Reading a minibinder interface on a DUF3276 family protein

A phenylalanine in the loop between a strand and a helix marks this site on the target, a DUF3276 family protein. The binder has 74 residues, forming three helices and a short strand. All structures and outcomes here come from a model's predictions, and real molecules may behave differently.

Target sequence: MKKGGGYTVERQRLYSKTLRAGKRTYYFDVKKGRDGSTYLVITEQKDDKRNRLMIFEDRVEEFVSLLKEAVDKMKER

Starting binder: SSISDAELAKVLEALSIAIDKYQDYAKKTGGKKGAAIAAAIIDDDDDDNTIFIDAEIFPILSKLFEEALDEILS

The predicted pose of the binder on its target:
């Protein structure tokens, strides 16, 4: 009897990064969906709660630009 | 130039607030969180706290993020 588990799961995760921000932990994962598309997953872990945001590849650059604008505001040009 | 951890934490805090507000909005309006897309793509946790960003949701989340950021920086 084999418990192989069929491990294509790791092949669907192309990139993974963790970032701690105070009391919150963020996981950034790039995955391949069932339709073959690539998407970004941002998971926010706060003690008892987990929120997850999934961003399809056609939106990723817009999302990054939004974040870059926020960073620019904080640096006080 | 590089971003500090403290600056990044504020950006992520604004994002966290926007996500929470969008989830509350979606709950009140009948849960339009891309559920059909979620079923087609996710192998794993189909939990209530997942938002798929598409052309419909991105403008809404973007606005909530900008508003949260303005409050944090004010």
């Amino acid at each position: 009897m084999k418990k192989g588990g069929g491990y294509t799961v790791e092949r669907q995760r192309l990139y993974s990064k963790t970032l701690r921000a105070g009391k919150r932990t963020y996981y950034f994962d790039v995955k391949k969906g069932r339709d073959g598309s690539t998407y970004l997953v941002i998971t926010e872990q706060k003690d008892d709660k987990r929120n997850r945001l999934m961003i399809f590849e056609d939106r990723v650059e817009e999302f990054v630009s939004l974040l870059k604008e926020a960073v620019d505001k904080m640096k006080e040009r | 130039s590089s971003i500090s951890d403290a600056e990044l934490a504020k950006v992520l805090e604004a994002l966290s607030i926007a996500i929470d507000k969008y989830q509350d909005y979606a709950k009140k309006t009948g849960g339009k969180k891309g559920a059909a897309i979620a079923a087609a793509i996710i192998d794993d946790d189909d939990d209530d706290n997942t938002i798929f960003i598409d052309a419909e949701i991105f403008p809404i989340l973007s606005k909530l993020f900008e508003e949260a950021l303005d409050e944090i920086l004010s």

That phenylalanine is the target's Phe56. The binder's strand pairs with the target strand just before it, its second helix reaches Phe56 itself, and its first and third helices lie against the target helix that follows. Replacements are always in the binder, and each mutant is compared with the template, the best design so far.

What does Ala40Tyr/Phe58Val do to the starting design?

Result: The model finds this mutant far less likely to bind. Ala40, in the second helix, only grazes the target's Arg34, while Phe58, in the third, rests on the target's Glu62 and Phe63. The mutant cannot be placed reliably, so its contacts are unknown. Either the added bulk or the lost aromatic ring could be responsible.

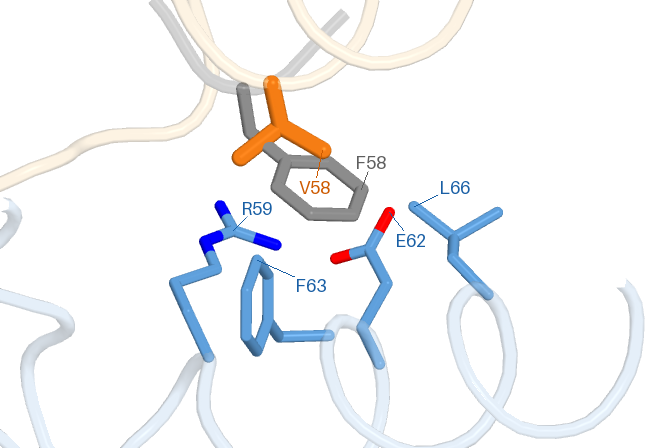
Phe58Val near the target's Arg59, Glu62, Phe63 and Leu66, with the old side chain gray, the new one orange and target residues blue. Here and below, any dashes link polar atoms that lie close in one sampled model; the text follows the consensus of the predictions, so the two can differ.

How does Ile37Arg, in the second helix, fare?

Result: Binding becomes more likely, by the model, and this mutant is the new template. Isoleucine lies against the target's Phe56. Arginine keeps that contact and adds a salt bridge to the target's Asp58, while the binder's Ile53 gains a backbone hydrogen bond to Phe56. A long side chain with a positive tip seems well suited to an aromatic ring with an acid nearby.

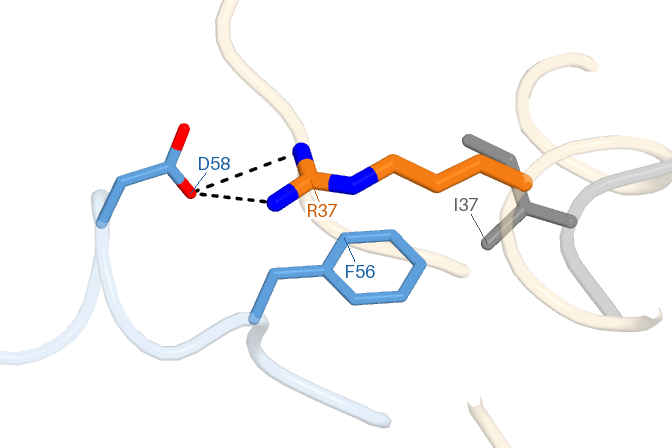
Ile37Arg with the target's Phe56 and Asp58.

What follows from Ile53Glu, in the binder's strand?

Result: Predicted binding is less likely, so the template stays. Isoleucine nestles among the target's Leu53, Met54, Ile55 and Arg59. Glutamate forms a salt bridge with Arg59 but gives up the packing on Leu53 and Met54 and the backbone bond to Phe56. The ion pair probably cannot repay the cost of putting a charge among hydrophobic side chains.

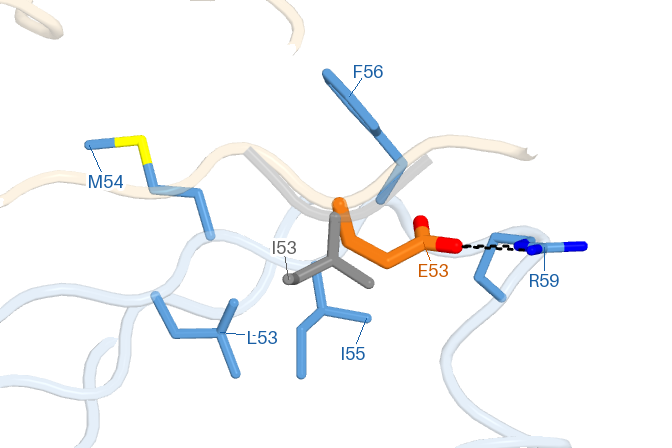
Ile53Glu with the target's Leu53, Met54, Ile55, Phe56 and Arg59.

What happens with Arg37Thr/Ile53Gly?

Result: The modelled chance of binding falls sharply. Threonine holds neither Phe56 nor Asp58 of the target. Glycine keeps only the backbone pairing with the target's Met54, having no side chain to pack, and its flexibility may also loosen the strand. Both replacements remove contacts, and their shares cannot be separated.

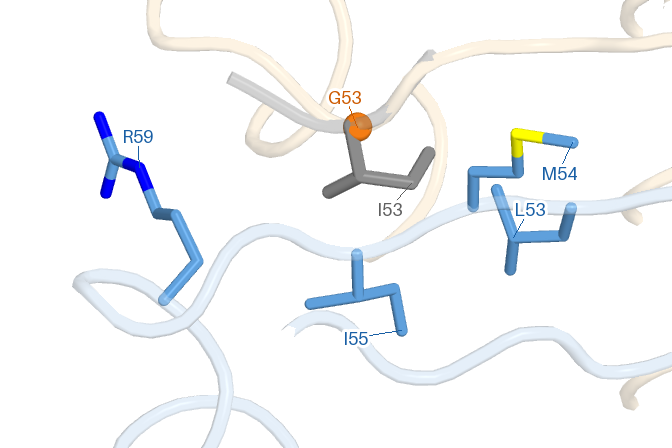
Ile53Gly with the target's Leu53, Met54, Ile55 and Arg59.

What is the effect of Asp45Ser, in the acidic loop before the strand?

Result: This mutant is about as likely to bind, by the model, and the template is retained. Aspartate only brushes the target's Arg52, and serine makes no lasting contact, so the position appears to contribute little.

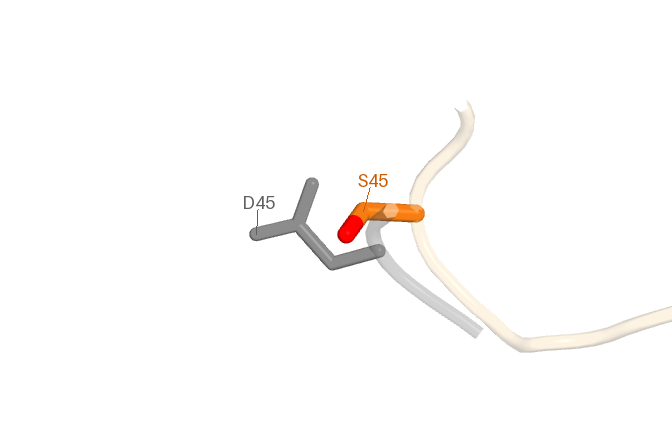
Asp45Ser, with no target residue near enough to draw.

What does Leu12Ile do in the first helix?

Result: The model makes binding much less likely. Leucine lies against the target's Tyr26 and hydrogen bonds to it through the backbone. Isoleucine keeps the packing but loses the bond, and farther away the binder's Ile53 loses its backbone bond to the target's Phe56. Isoleucine branches closer to the backbone and is less comfortable in a helix, which may shift the fit.

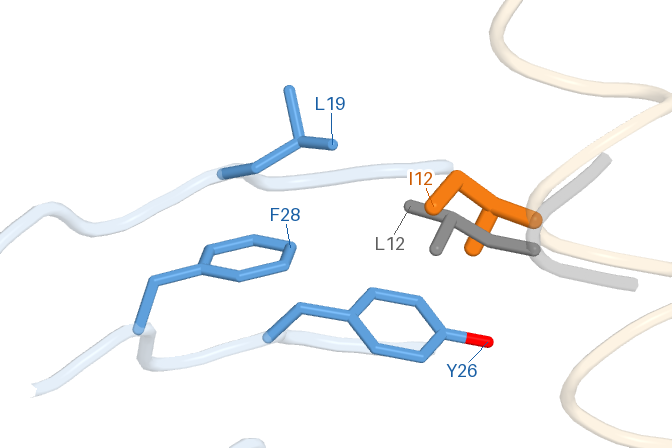
Leu12Ile with the target's Leu19, Tyr26 and Phe28.

How does Ala38Val/Asp44Arg compare?

Result: It is less likely to bind, by the model. Valine, in the second helix, presses on the target's Phe56, which alanine only skims. In the loop, however, Asp44 has a salt bridge to the target's Lys31 and a hydrogen bond to its Tyr39, and arginine keeps neither. The binder's Arg37 also loses its salt bridge. Charge reversal beside a lysine and crowding by valine are both plausible causes.

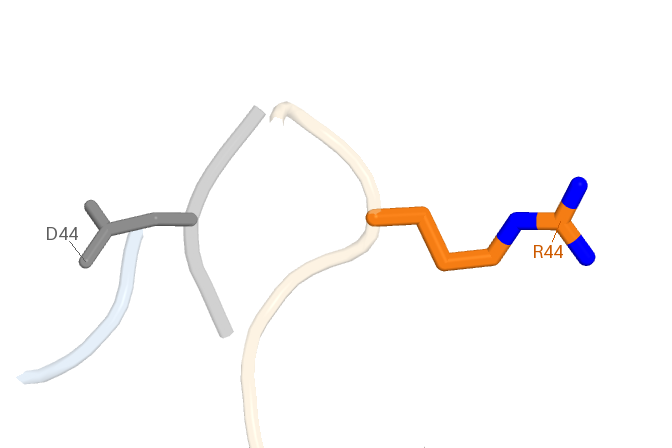
Asp44Arg, with the old binder laid onto the new pose and no target residue near enough to draw.

What comes of Asp5Ser/Ile51Ala?

Result: A large drop in the predicted likelihood of binding. Position 5, in the first helix, stays clear of the target in both forms. In the strand, alanine preserves the backbone pairing with the target's Arg52 and Met54 but loses isoleucine's packing on its Leu53. Several first-helix contacts also go. The missing hydrophobic bulk is the likelier cause, though it is not tested alone.

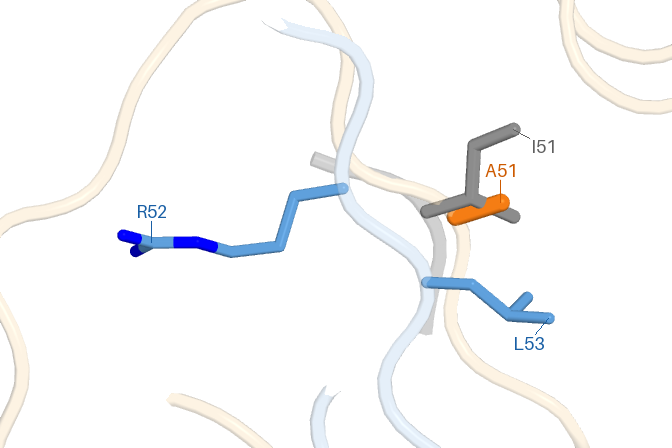
Ile51Ala with the target's Arg52 and Leu53.

What happens with Arg37Gln/Ile41Leu/Asp54Glu?

Result: By the model, binding is less likely. The template meets the target's Phe56 with Arg37 and Ile41 from the second helix and Asp54 from the loop after the strand. All the new side chains let go of it, and neutral glutamine also forfeits the salt bridge to the target's Asp58. A new contact from the binder's Ala38 to Phe56 apparently does not compensate.

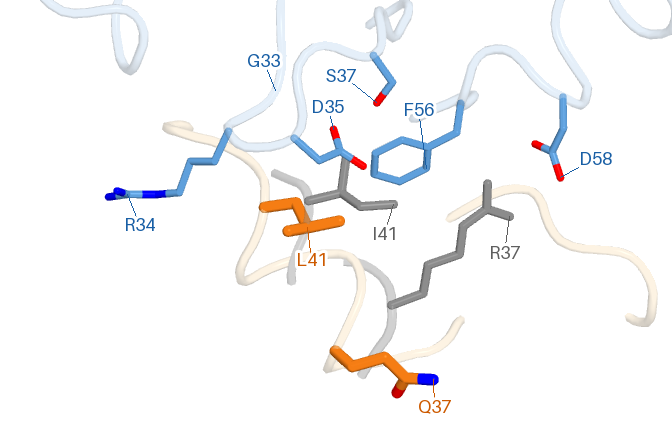
Ile41Leu and Arg37Gln with target residues including Arg34, Asp35, Phe56 and Asp58.

How does Glu7Asp/Ile53Val fare?

Result: The model rates it more likely to bind, and both replacements enter the template. Either acid at position 7, in the first helix, touches the target's Met74. Valine retains the backbone pairing and the packing on the target's Leu53 and Ile55, and the binder's Val11 now reaches the target's Ala70. Valine is hydrophobic and favors strands, but these small shifts do not clearly explain the gain or assign it to either replacement.

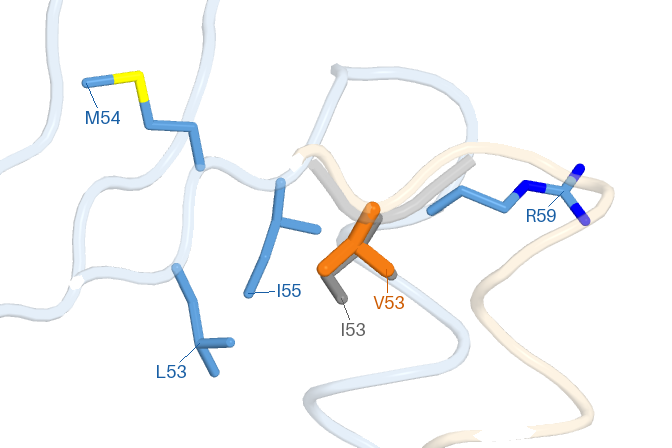
Ile53Val with the target's Leu53, Met54, Ile55 and Arg59.

What does Val11Thr/Val53Glu do?

Result: Binding is far less likely in the prediction. Val11, in the first helix, sits on the target's Ala70 and Met74, which the more polar threonine hardly reaches. Glutamate again pairs with the target's Arg59 while losing its Leu53 and the backbone bond to its Phe56. Both replacements bring polar groups to hydrophobic surfaces, which probably costs more than the salt bridge returns.

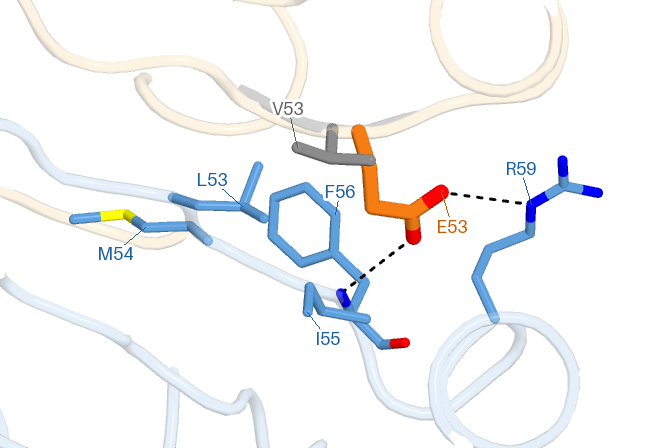
Val53Glu with the target's Leu53, Met54, Ile55, Phe56 and Arg59.

What follows from Leu15Trp/Asp43Asn/Asp46Val?

Result: The modelled likelihood of binding goes down. Tryptophan, in the first helix, keeps leucine's contact with the target's Phe63 and extends to its Leu66. In the loop, asparagine trades a salt bridge with the target's Arg34 for a backbone hydrogen bond to its Tyr39, and valine finds its Met54. The binder's Val11 and Phe65 each lose some packing, so the large ring may be crowding its neighbors.

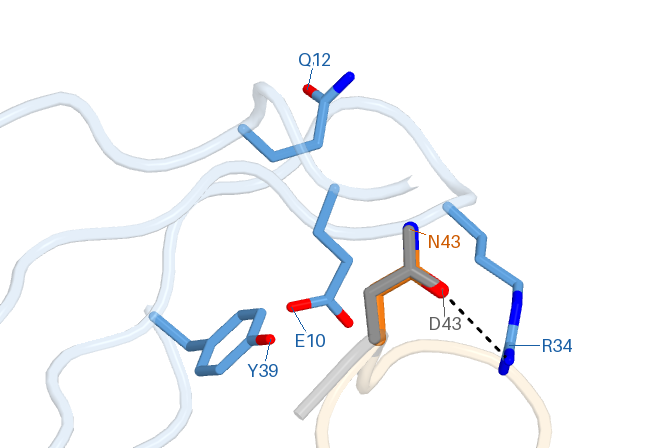
Asp43Asn with the target's Glu10, Gln12, Arg34 and Tyr39.

How does Asp7Glu/Arg37Ile, which restores two starting residues, compare?

Result: This mutant is less likely to bind, by the model. Position 7 still touches the target's Met74, but isoleucine now holds neither its Phe56 nor its Asp58, and the binder's Val53 loses the backbone bond to Phe56. This agrees with the earlier benefit of arginine, although position 7 may contribute.

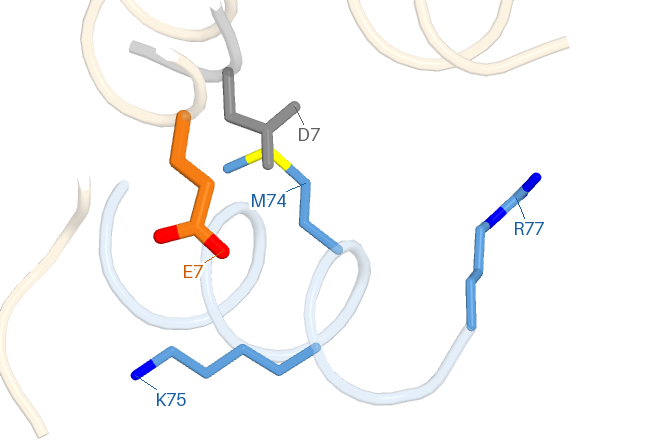
Asp7Glu with the target's Met74, Lys75 and Arg77.

What comes of Val11Leu/Asp43Gly/Glu66Arg?

Result: Predicted binding is more likely, and all three are carried into the template. In the third helix, Glu66 sits close to the target's Glu69, and arginine turns that repulsion into a salt bridge. Leucine keeps the contact with the target's Met74, though not its Ala70. Glycine gives up the salt bridge to the target's Arg34, while the binder's Ala38 and Ile41 gain packing, perhaps because the loop is freer. The charge reversal is an appealing explanation, but no mutant isolates it.

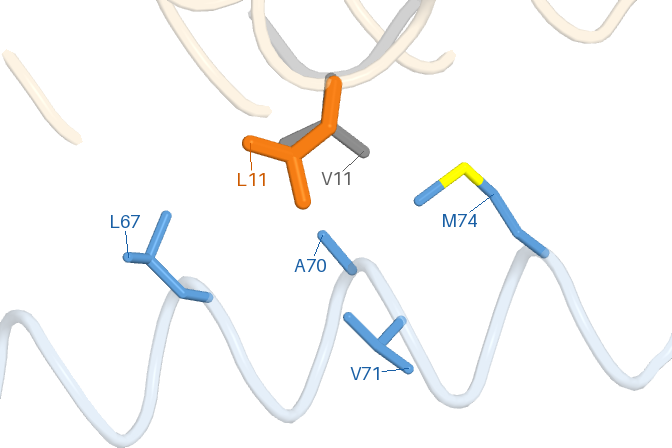
Val11Leu with the target's Leu67, Ala70, Val71 and Met74.

What happens with Asp5Glu/Gln23Leu/Ile42Ser?

Result: The model judges binding less likely. Position 5 remains out of contact. Leucine, in the first helix, touches the target's Asn51 but cannot keep glutamine's hydrogen bond to it. Serine, in the second helix, still meets the target's Tyr39 and Met54 and adds a backbone hydrogen bond to its Arg11. However, the binder's Ala38 and Ile41 slip off Met54, suggesting poorer hydrophobic cover there.

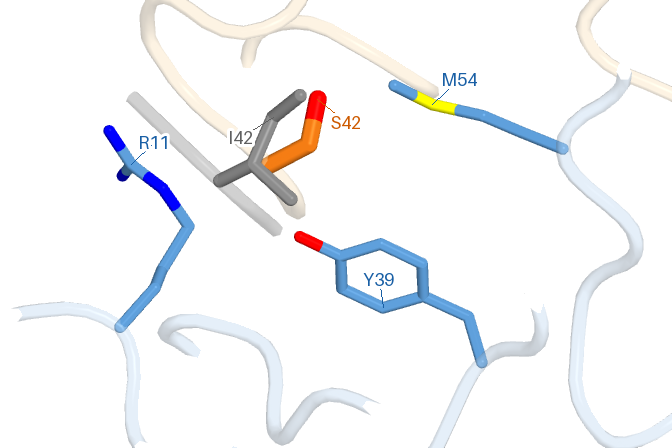
Ile42Ser with the target's Arg11, Tyr39 and Met54.

What does Gln23Met/Phe65Leu do?

Result: Its chance of binding is much lower, by the model. Methionine loses the hydrogen bond to the target's Asn51 and finds no stable substitute. Phe65, in the third helix, spans the target's Leu66 and Ala70, whereas leucine reaches only Leu66. The smaller side chain may leave a gap, though both losses could matter.

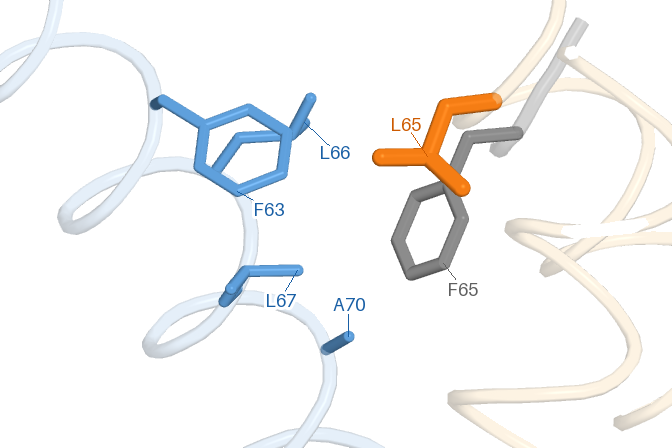
Phe65Leu with the target's Phe63, Leu66, Leu67 and Ala70.

How does Arg37Phe/Ile41Thr fare?

Result: Binding becomes less likely in the model. Phenylalanine settles on the target's Met54, abandoning arginine's contacts with its Phe56 and Asp58. Threonine keeps isoleucine's contacts with the target's Arg34, Tyr39 and Met54, but also leaves Phe56. Uncovering that ring and losing the salt bridge probably both count.

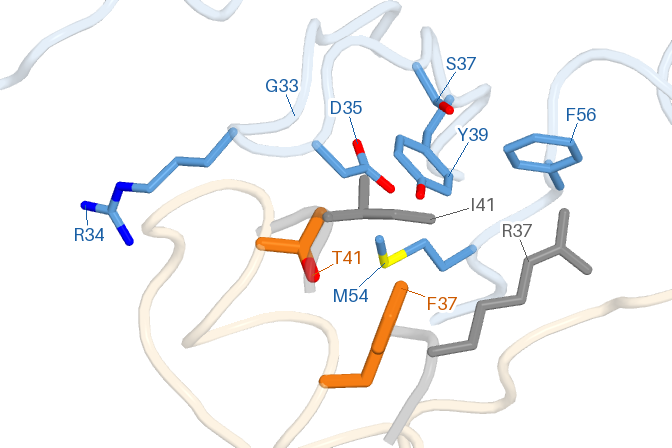
Ile41Thr and Arg37Phe with target residues including Arg34, Tyr39, Met54 and Phe56.

What is the effect of Phe65Glu?

Result: The model predicts a steep fall in the likelihood of binding. Glutamate loses the target's Ala70 and scarcely meets its Leu66, and the binder's Ile19 and Ala38 lose packing too. This nonpolar face of the target helix appears to need a large hydrophobic partner.

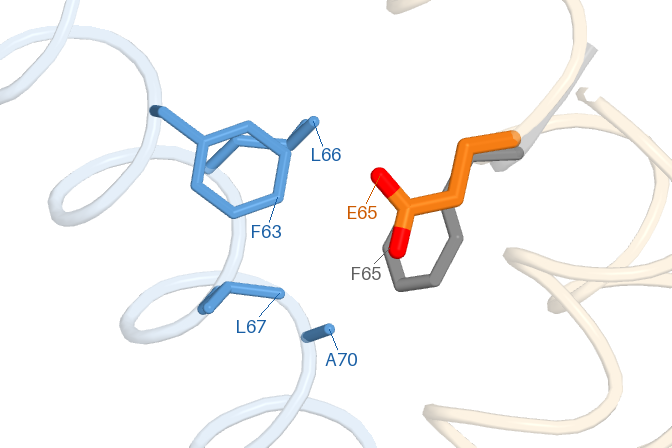
Phe65Glu with the target's Phe63, Leu66, Leu67 and Ala70.

What follows from Leu15Ala/Phe58Tyr/Leu73Tyr?

Result: This mutant is far less likely to bind, by the model. In the template, Leu15 lightly touches the target's Ile42 and Leu53, Phe58 rests on its Arg59, Glu62 and Phe63, and Leu73, in the third helix, meets its Lys73 and Met74. No reliable complex emerges, so the contacts cannot show whether a cavity, an added hydroxyl or extra bulk is to blame.

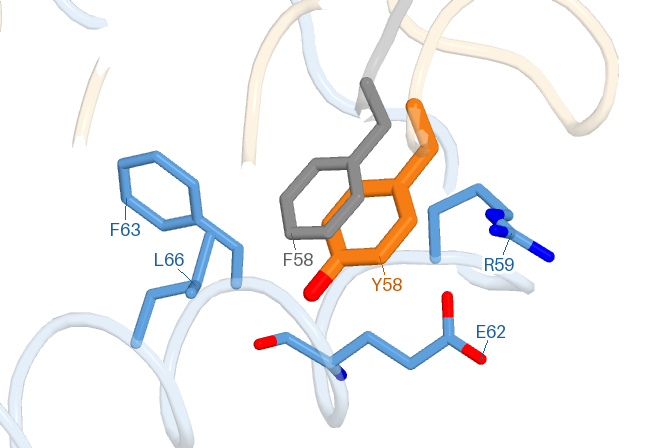
Phe58Tyr with the target's Arg59, Glu62, Phe63 and Leu66.

The best design overall carries Glu7Asp/Val11Leu/Ile37Arg/Asp43Gly/Ile53Val/Glu66Arg. By the model, it is far more likely to bind than the starting design, and its interface is predicted with confidence.

Final binder: SSISDADLAKLLEALSIAIDKYQDYAKKTGGKKGAARAAAIIGDDDDDNTIFVDAEIFPILSKLFREALDEILS

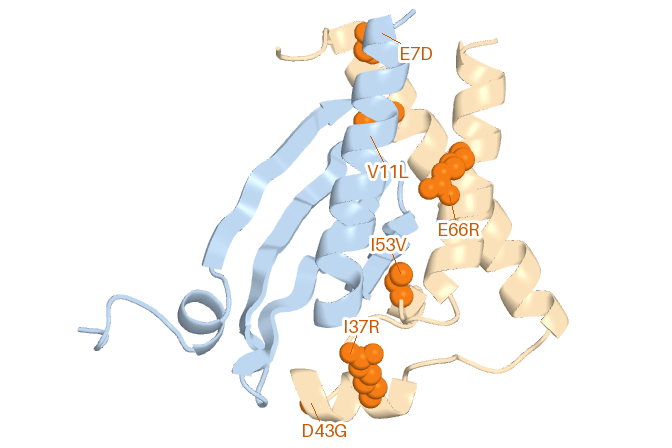
The whole final complex, with the target pale blue, the binder pale orange and side chains that differ from the start as orange spheres.

The predictions favor a binder strand that pairs with the target's Arg52, Met54 and Phe56, with branched hydrophobic residues at binder positions 51 and 53 covering the target's Leu53 and Ile55. They favor arginine at 37, reaching the target's Phe56 and Asp58, leucine at 12 against its Tyr26, and phenylalanine at 65 across its Leu66 and Ala70. Mutants with several replacements give weaker support to the binder's Phe58 on the target's Phe63, Ile41 and Ile42 over its Met54, Gln23 beside its Asn51, a hydrophobic residue at 11 on its Met74, and Arg66 opposite its Glu69.

The predictions disfavor charges at binder positions 53 and 65, even where a salt bridge forms, as well as shrinking the main hydrophobic contacts or uncovering the target's Phe56. Position 45 tolerates serine, but at position 12 even an isomer of leucine is predicted to be costly.